The starting design is an antibody Fv that sits on a loop-rich, largely acidic face of a DUF5666 domain-containing protein from Alphaproteobacteria.

Target: MKLSTALFTSALAIGLAFGFTALPTGTAEAGEVKGKIESTKKEGRQIKIGGKTYFISGSRTNVCIKGTCDADRAELKVGMSCKGNTSGKKKGMEFKKVSCK

Starting design: VH: DVQLQESGPGLVKPSQSLSLTCTVTGYSITSLHRWNWIRQFPGNKLEWMGYIYSEGRTYYNPSLKSRISITRDTSKNQFFLQLNSVTTEDTATYYCAILQQNFNYWGQGTLVTVSA VL: DIVLTQSPTIMSVSPGEKVTLTCSASSSVNTGRLYWYQQKPGSSPKVWIYSASNLASGVPARFSGSGSGTSYSLTISSMEAEDAASYFCLQKHDTVYTFGGGTKLELK

Numbering runs sequentially along each chain. All structures and binding changes are computed, with none confirmed by measurement.

Heavy-chain R34 and light-chain R33 and K92 form salt bridges around target D70 and D72, while heavy-chain Y51 and Y53 rest against D72. The light chain also hydrogen-bonds to the backbone of target loop G58–T61.

The first candidate mutates heavy-chain L to F at position 32, Y to R at 53 and Q to R at 101. Relative to the start, our first incumbent, it is predicted to bind worse. Heavy-chain R53 pairs with target D72, R101 reaches target N62 and F32 packs more widely. However, hydrogen bonds to target D72 and G58 disappear elsewhere, perhaps outweighing those gains.

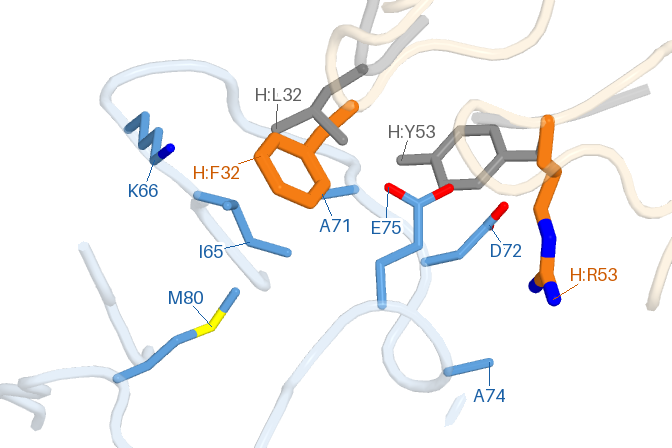
Heavy-chain F32 and R53 (orange) replace L and Y (gray) near target I65, K66, D72 and E75 (blue). In every panel, a dashed line is a polar contact in that particular model; a bond that most other predictions lack is treated as absent in the text.

With heavy-chain R to G at position 57, modeling suggests a loss of affinity. The arginine sat near a like charge, target K77, but removing it brings no net benefit. No reliable pose emerges to explain why.

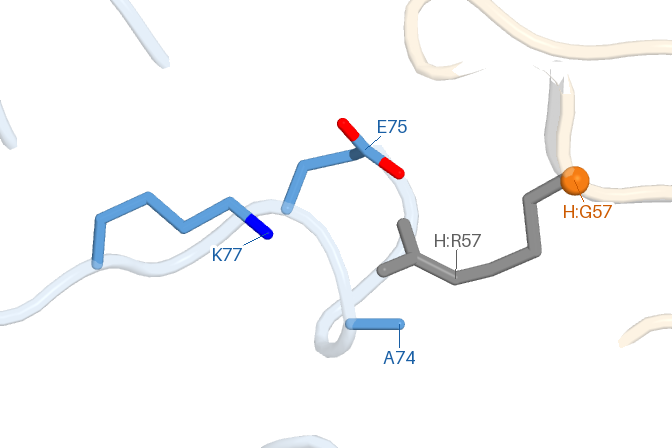
Heavy-chain G57 replaces R near target E75 and K77, overlaid on the incumbent's pose.

For heavy-chain L to W at position 32, Y to K at 53 and Y to N at 59, predicted affinity is compromised. The tryptophan reaches target K66, the lysine trades aromatic packing for salt bridges to target D72 and E75, and the asparagine makes no lasting contact. Light-chain bonds to the target backbone at G58 and T61 drop out, a possible cost.

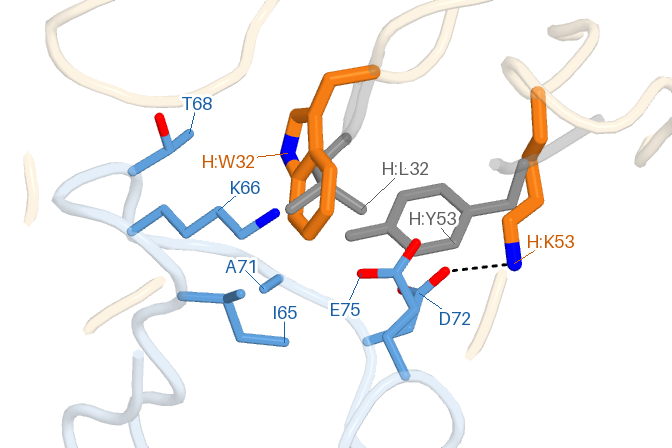
Heavy-chain W32 and K53 replace L and Y near target I65, K66, D72 and E75.

Relative to the incumbent, heavy-chain Y to I at position 51 is expected to weaken binding. The pose is uncertain, but isoleucine lacks the ring and hydroxyl with which tyrosine both covered and hydrogen-bonded to target D72.

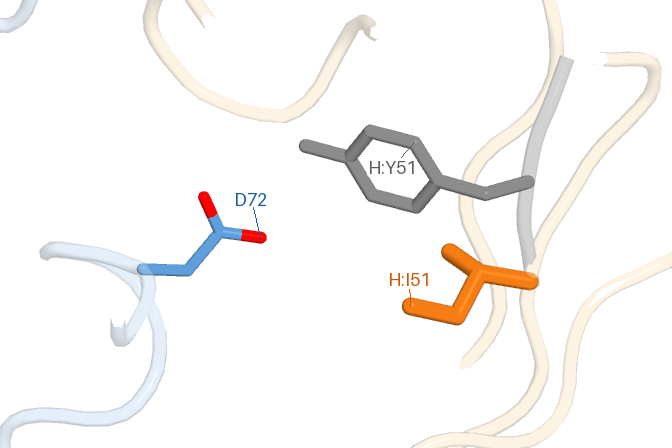
Heavy-chain I51 replaces Y beside target D72.

Upon heavy-chain R to E at position 34, Y to M at 53 and Y to F at 59, modeling suggests a large loss of affinity. No dependable pose results. Placing an acid where arginine bridged target D70 and D72 plausibly causes repulsion, though the other mutations may contribute.

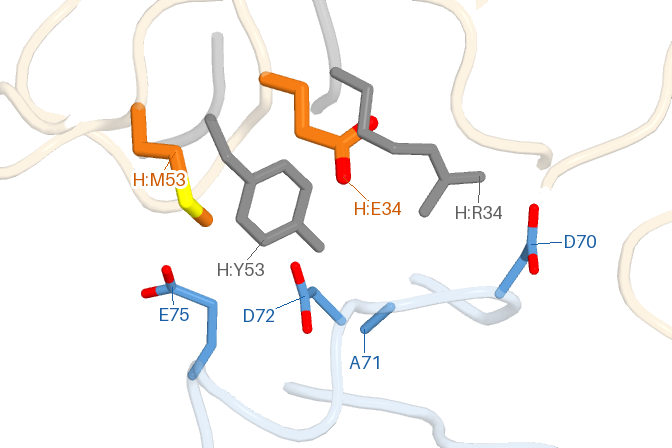
Heavy-chain E34 and M53 replace R and Y near target D70, D72 and E75.

For light-chain R to E at position 33 alone, predicted affinity is severely compromised. The arginine bonded to the backbone of target G58 and T61 and paired with D70. The candidate cannot be placed confidently, but glutamate cannot donate those bonds and would likely repel the aspartate.

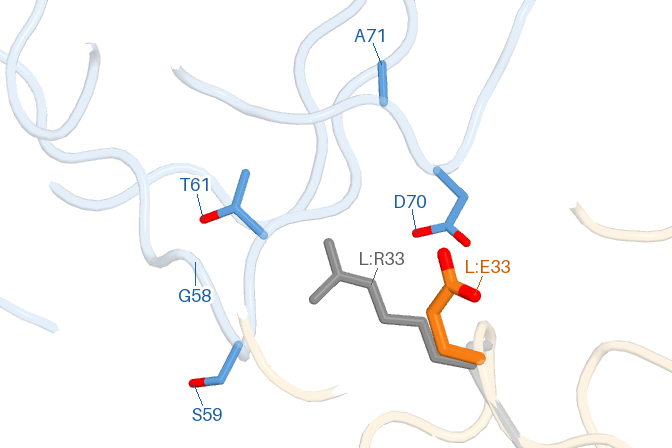
Light-chain E33 replaces R near target G58, T61 and D70, overlaid on the incumbent's pose.

Next come heavy-chain R to I at position 57 and Y to L at 59, with light-chain H to L at 93. This candidate is predicted to bind worse than the incumbent. Light-chain L93 adds packing on target G58, but the new heavy-chain side chains contribute little, and heavy-chain R34 exchanges its bridge to target D72 for one to E75.

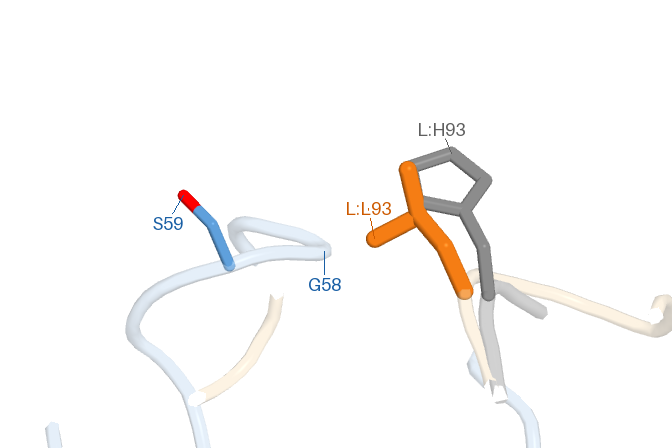
Light-chain L93 replaces H near target G58 and S59, with the incumbent overlaid on the new pose.

With heavy-chain E to S at position 55, plus light-chain T to S at 31 and T to V at 95, modeling suggests a gain in affinity. The glutamate paired with target K77 but sat close to target E75, to which serine now hydrogen-bonds. Relieved repulsion is a reasonable inference, since the light-chain substitutions make little contact, but no mutation is isolated. All three carry forward.

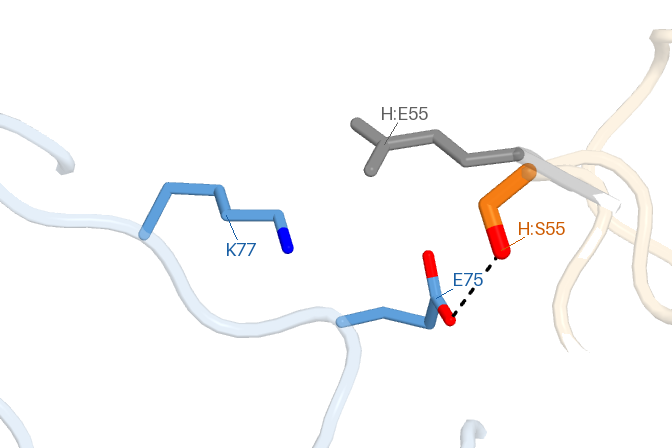
Heavy-chain S55 replaces E near target E75 and K77.

For heavy-chain L to F at position 32, with light-chain R to N at 33 and K to I at 92, predicted affinity falls sharply. There is no trustworthy pose, but the charges that paired with target D70 and D72 from the light chain are gone, which may explain it.

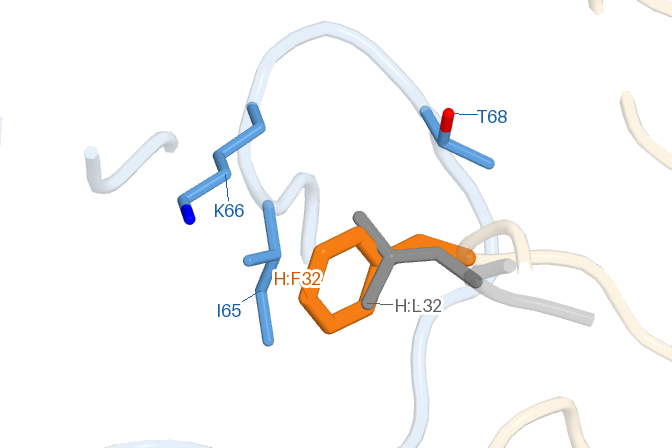
Heavy-chain F32 replaces L near target I65, K66 and T68.

Relative to the incumbent, a candidate with heavy-chain R to G at position 34, Y to K at 51 and Y to F at 53 is expected to bind worse. Glycine and lysine abandon their predecessors' bonds to the target aspartates, and phenylalanine keeps target D72 but loses E75. Positive charge apparently needs suitable placement to engage this patch.

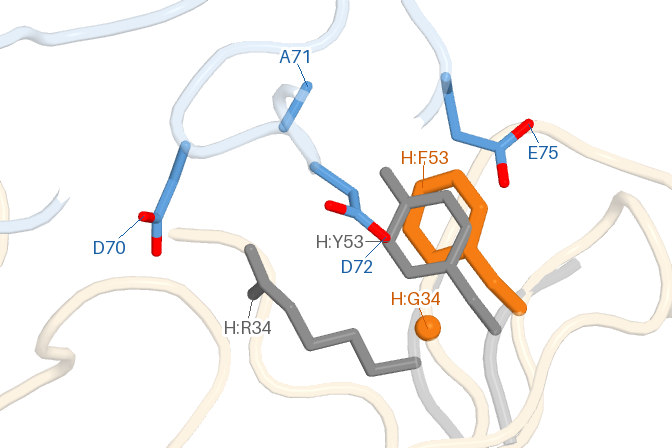
Heavy-chain F53 and G34 replace Y and R near target D70, D72 and E75.

Upon heavy-chain L to I at position 32, modeling suggests the binder gains affinity, and this becomes the incumbent. The side chain stays against target I65 and swaps K66 for T68. Its different branching may subtly reseat the Fv: light-chain R33 gains a bond to the backbone of target S59, and light-chain K92 switches from target D72 to D70.

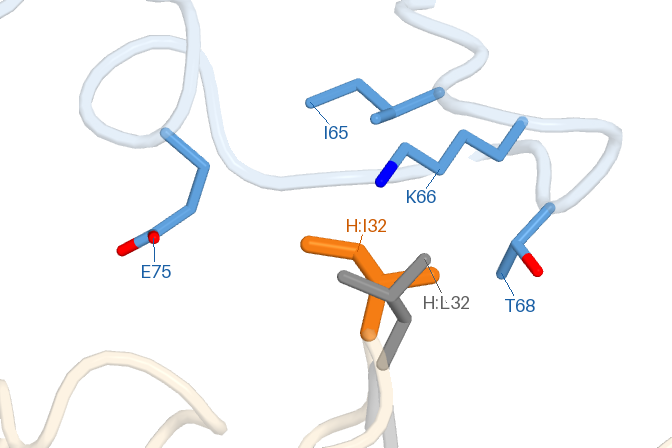
Heavy-chain I32 replaces L near target I65, K66 and T68.

For light-chain H to N at position 93, predicted affinity is greatly compromised. Histidine lay against target S59, which asparagine only grazes. Across the interface, heavy-chain R34 and Y51 lose their bonds to target D72 as heavy-chain R57 gains one. The local change alone hardly explains so large a drop.

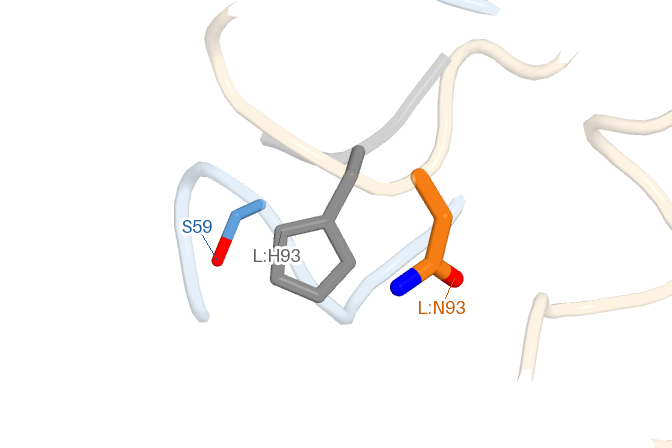
Light-chain N93 replaces H beside target S59, with the incumbent overlaid on the new pose.

Another candidate combines heavy-chain R to G at position 34 and Y to R at 59 with light-chain H to N at 93. It is predicted to bind better than the incumbent, and all three mutations carry forward. Heavy-chain R59 bridges target E43 and D72, which tyrosine only brushed. Glycine gives up the old arginine's bridges, while heavy-chain H33 and Q100 settle against target T68 and D70, respectively. The light-chain mutation was harmful alone, so the heavy-chain pair seems to compensate, perhaps by relocating positive charge and making room.

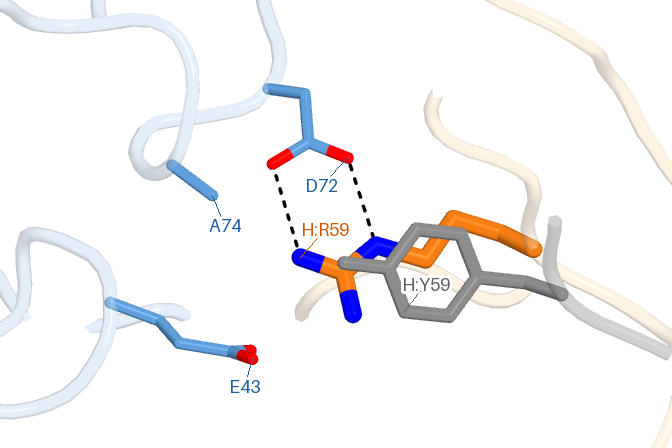
Heavy-chain R59 replaces Y near target E43, D72 and A74.

With heavy-chain I to L at position 32, plus light-chain R to Q at 33 and D to K at 94, modeling suggests a steep loss of affinity. Leucine retains only target K66. Glutamine bonds to target D70 but surrenders the network along G58, S59, T61 and N62. Lysine keeps the backbone bond to target G58 but forfeits the salt bridge to R73. Any of these could matter.

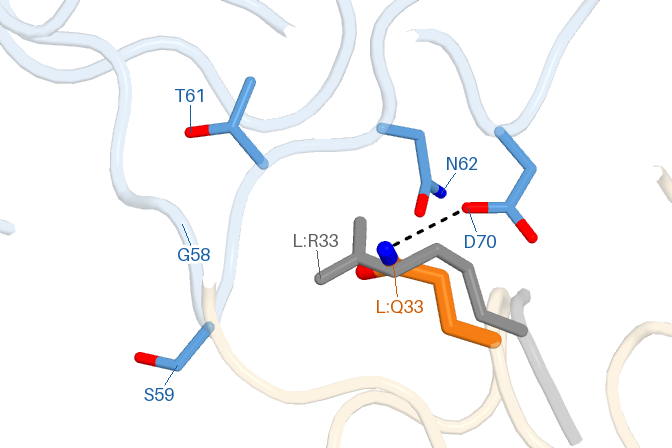
Light-chain Q33 replaces R near target G58, S59, T61, N62 and D70.

For light-chain G to V at position 32, predicted affinity is reduced. Valine packs against target N62, which glycine scarcely met, but light-chain N30 loses its bond to that residue and light-chain R33 its bond to target S59. Added bulk seems to disturb the neighbors.

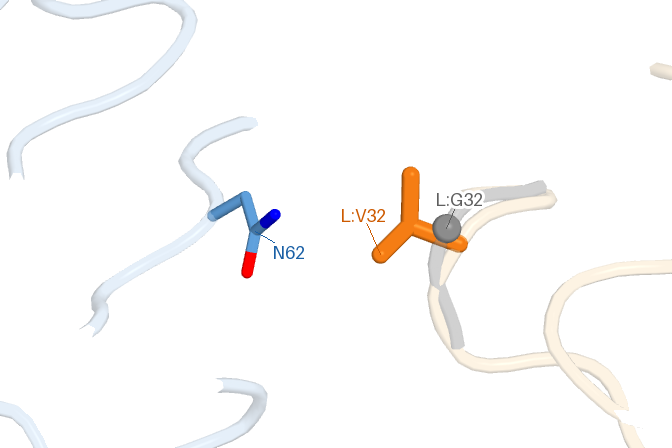
Light-chain V32 replaces G beside target N62.

Relative to the incumbent, heavy-chain Y to T at position 51, with light-chain N to S at 30 and Y to Q at 97, is expected to weaken binding greatly. Each smaller side chain sheds hydrogen bonds: threonine to target D72, serine to R60 and N62, and glutamine to D70. New bonds to the aspartates elsewhere apparently cannot make up the difference.

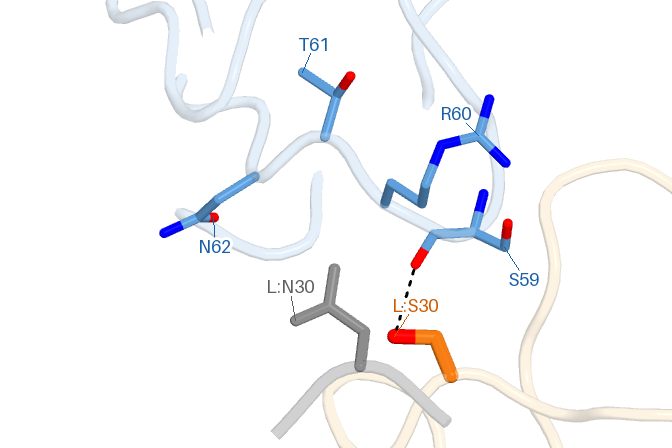
Light-chain S30 replaces N near target S59, R60 and N62.

Upon light-chain G to R at position 32, modeling suggests the binder loses affinity. Unlike glycine, arginine bonds to target T61 and N62 and pairs with D70. Yet, as with valine, light-chain N30 loses its bond to target N62 and heavy-chain Q100 its packing on target D70, suggesting that a side chain here displaces better contacts.

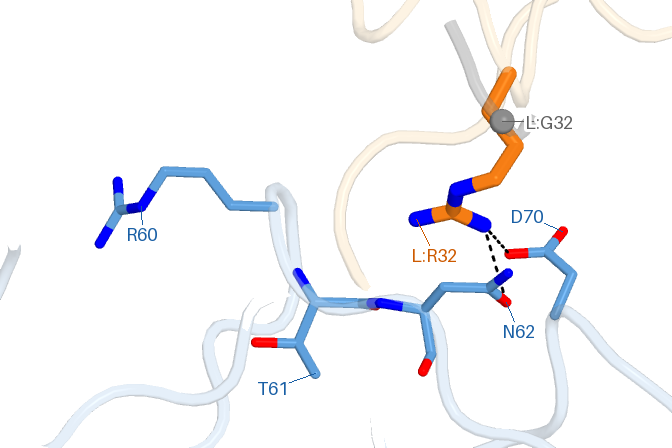
Light-chain R32 replaces G near target T61, N62 and D70.

The best design carries heavy-chain I32, G34, S55 and R59 with light-chain S31, N93 and V95. It is predicted to bind far better than the start, through a confidently modeled interface.

Final design: VH: DVQLQESGPGLVKPSQSLSLTCTVTGYSITSIHGWNWIRQFPGNKLEWMGYIYSSGRTRYNPSLKSRISITRDTSKNQFFLQLNSVTTEDTATYYCAILQQNFNYWGQGTLVTVSA VL: DIVLTQSPTIMSVSPGEKVTLTCSASSSVNSGRLYWYQQKPGSSPKVWIYSASNLASGVPARFSGSGSGTSYSLTISSMEAEDAASYFCLQKNDVVYTFGGGTKLELK

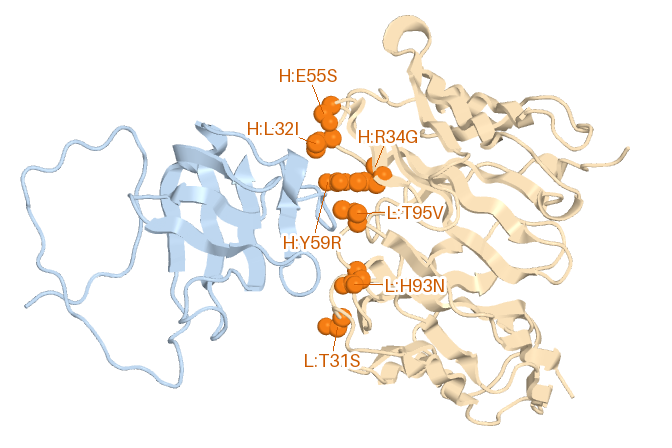
The final complex shows the target in pale blue and the binder in pale orange, with side chains changed from the start as orange spheres.

The predictions favor well-placed positive charges and hydrogen-bond donors around target E43, D70, D72 and E75. On the heavy chain, that means arginines at 57 and 59, tyrosines at 51 and 53, and a small neutral donor at 55, with isoleucine at 32 against target I65. Glycine at heavy-chain 34 is favored only in the combination that includes arginine at 59. On the light chain, K92 and Y97 hold target D70, N30 and R33 bind along target G58–N62, and D94 meets target R73.

The predictions argue against acids facing the acidic patch, replacing light-chain R33 or heavy-chain Y51, and adding bulk at light-chain G32. Aromatics at heavy-chain 32 also appear unfavorable, though only combinations test them. Above all, the predictions favor new contacts that leave the existing hydrogen-bond network largely intact.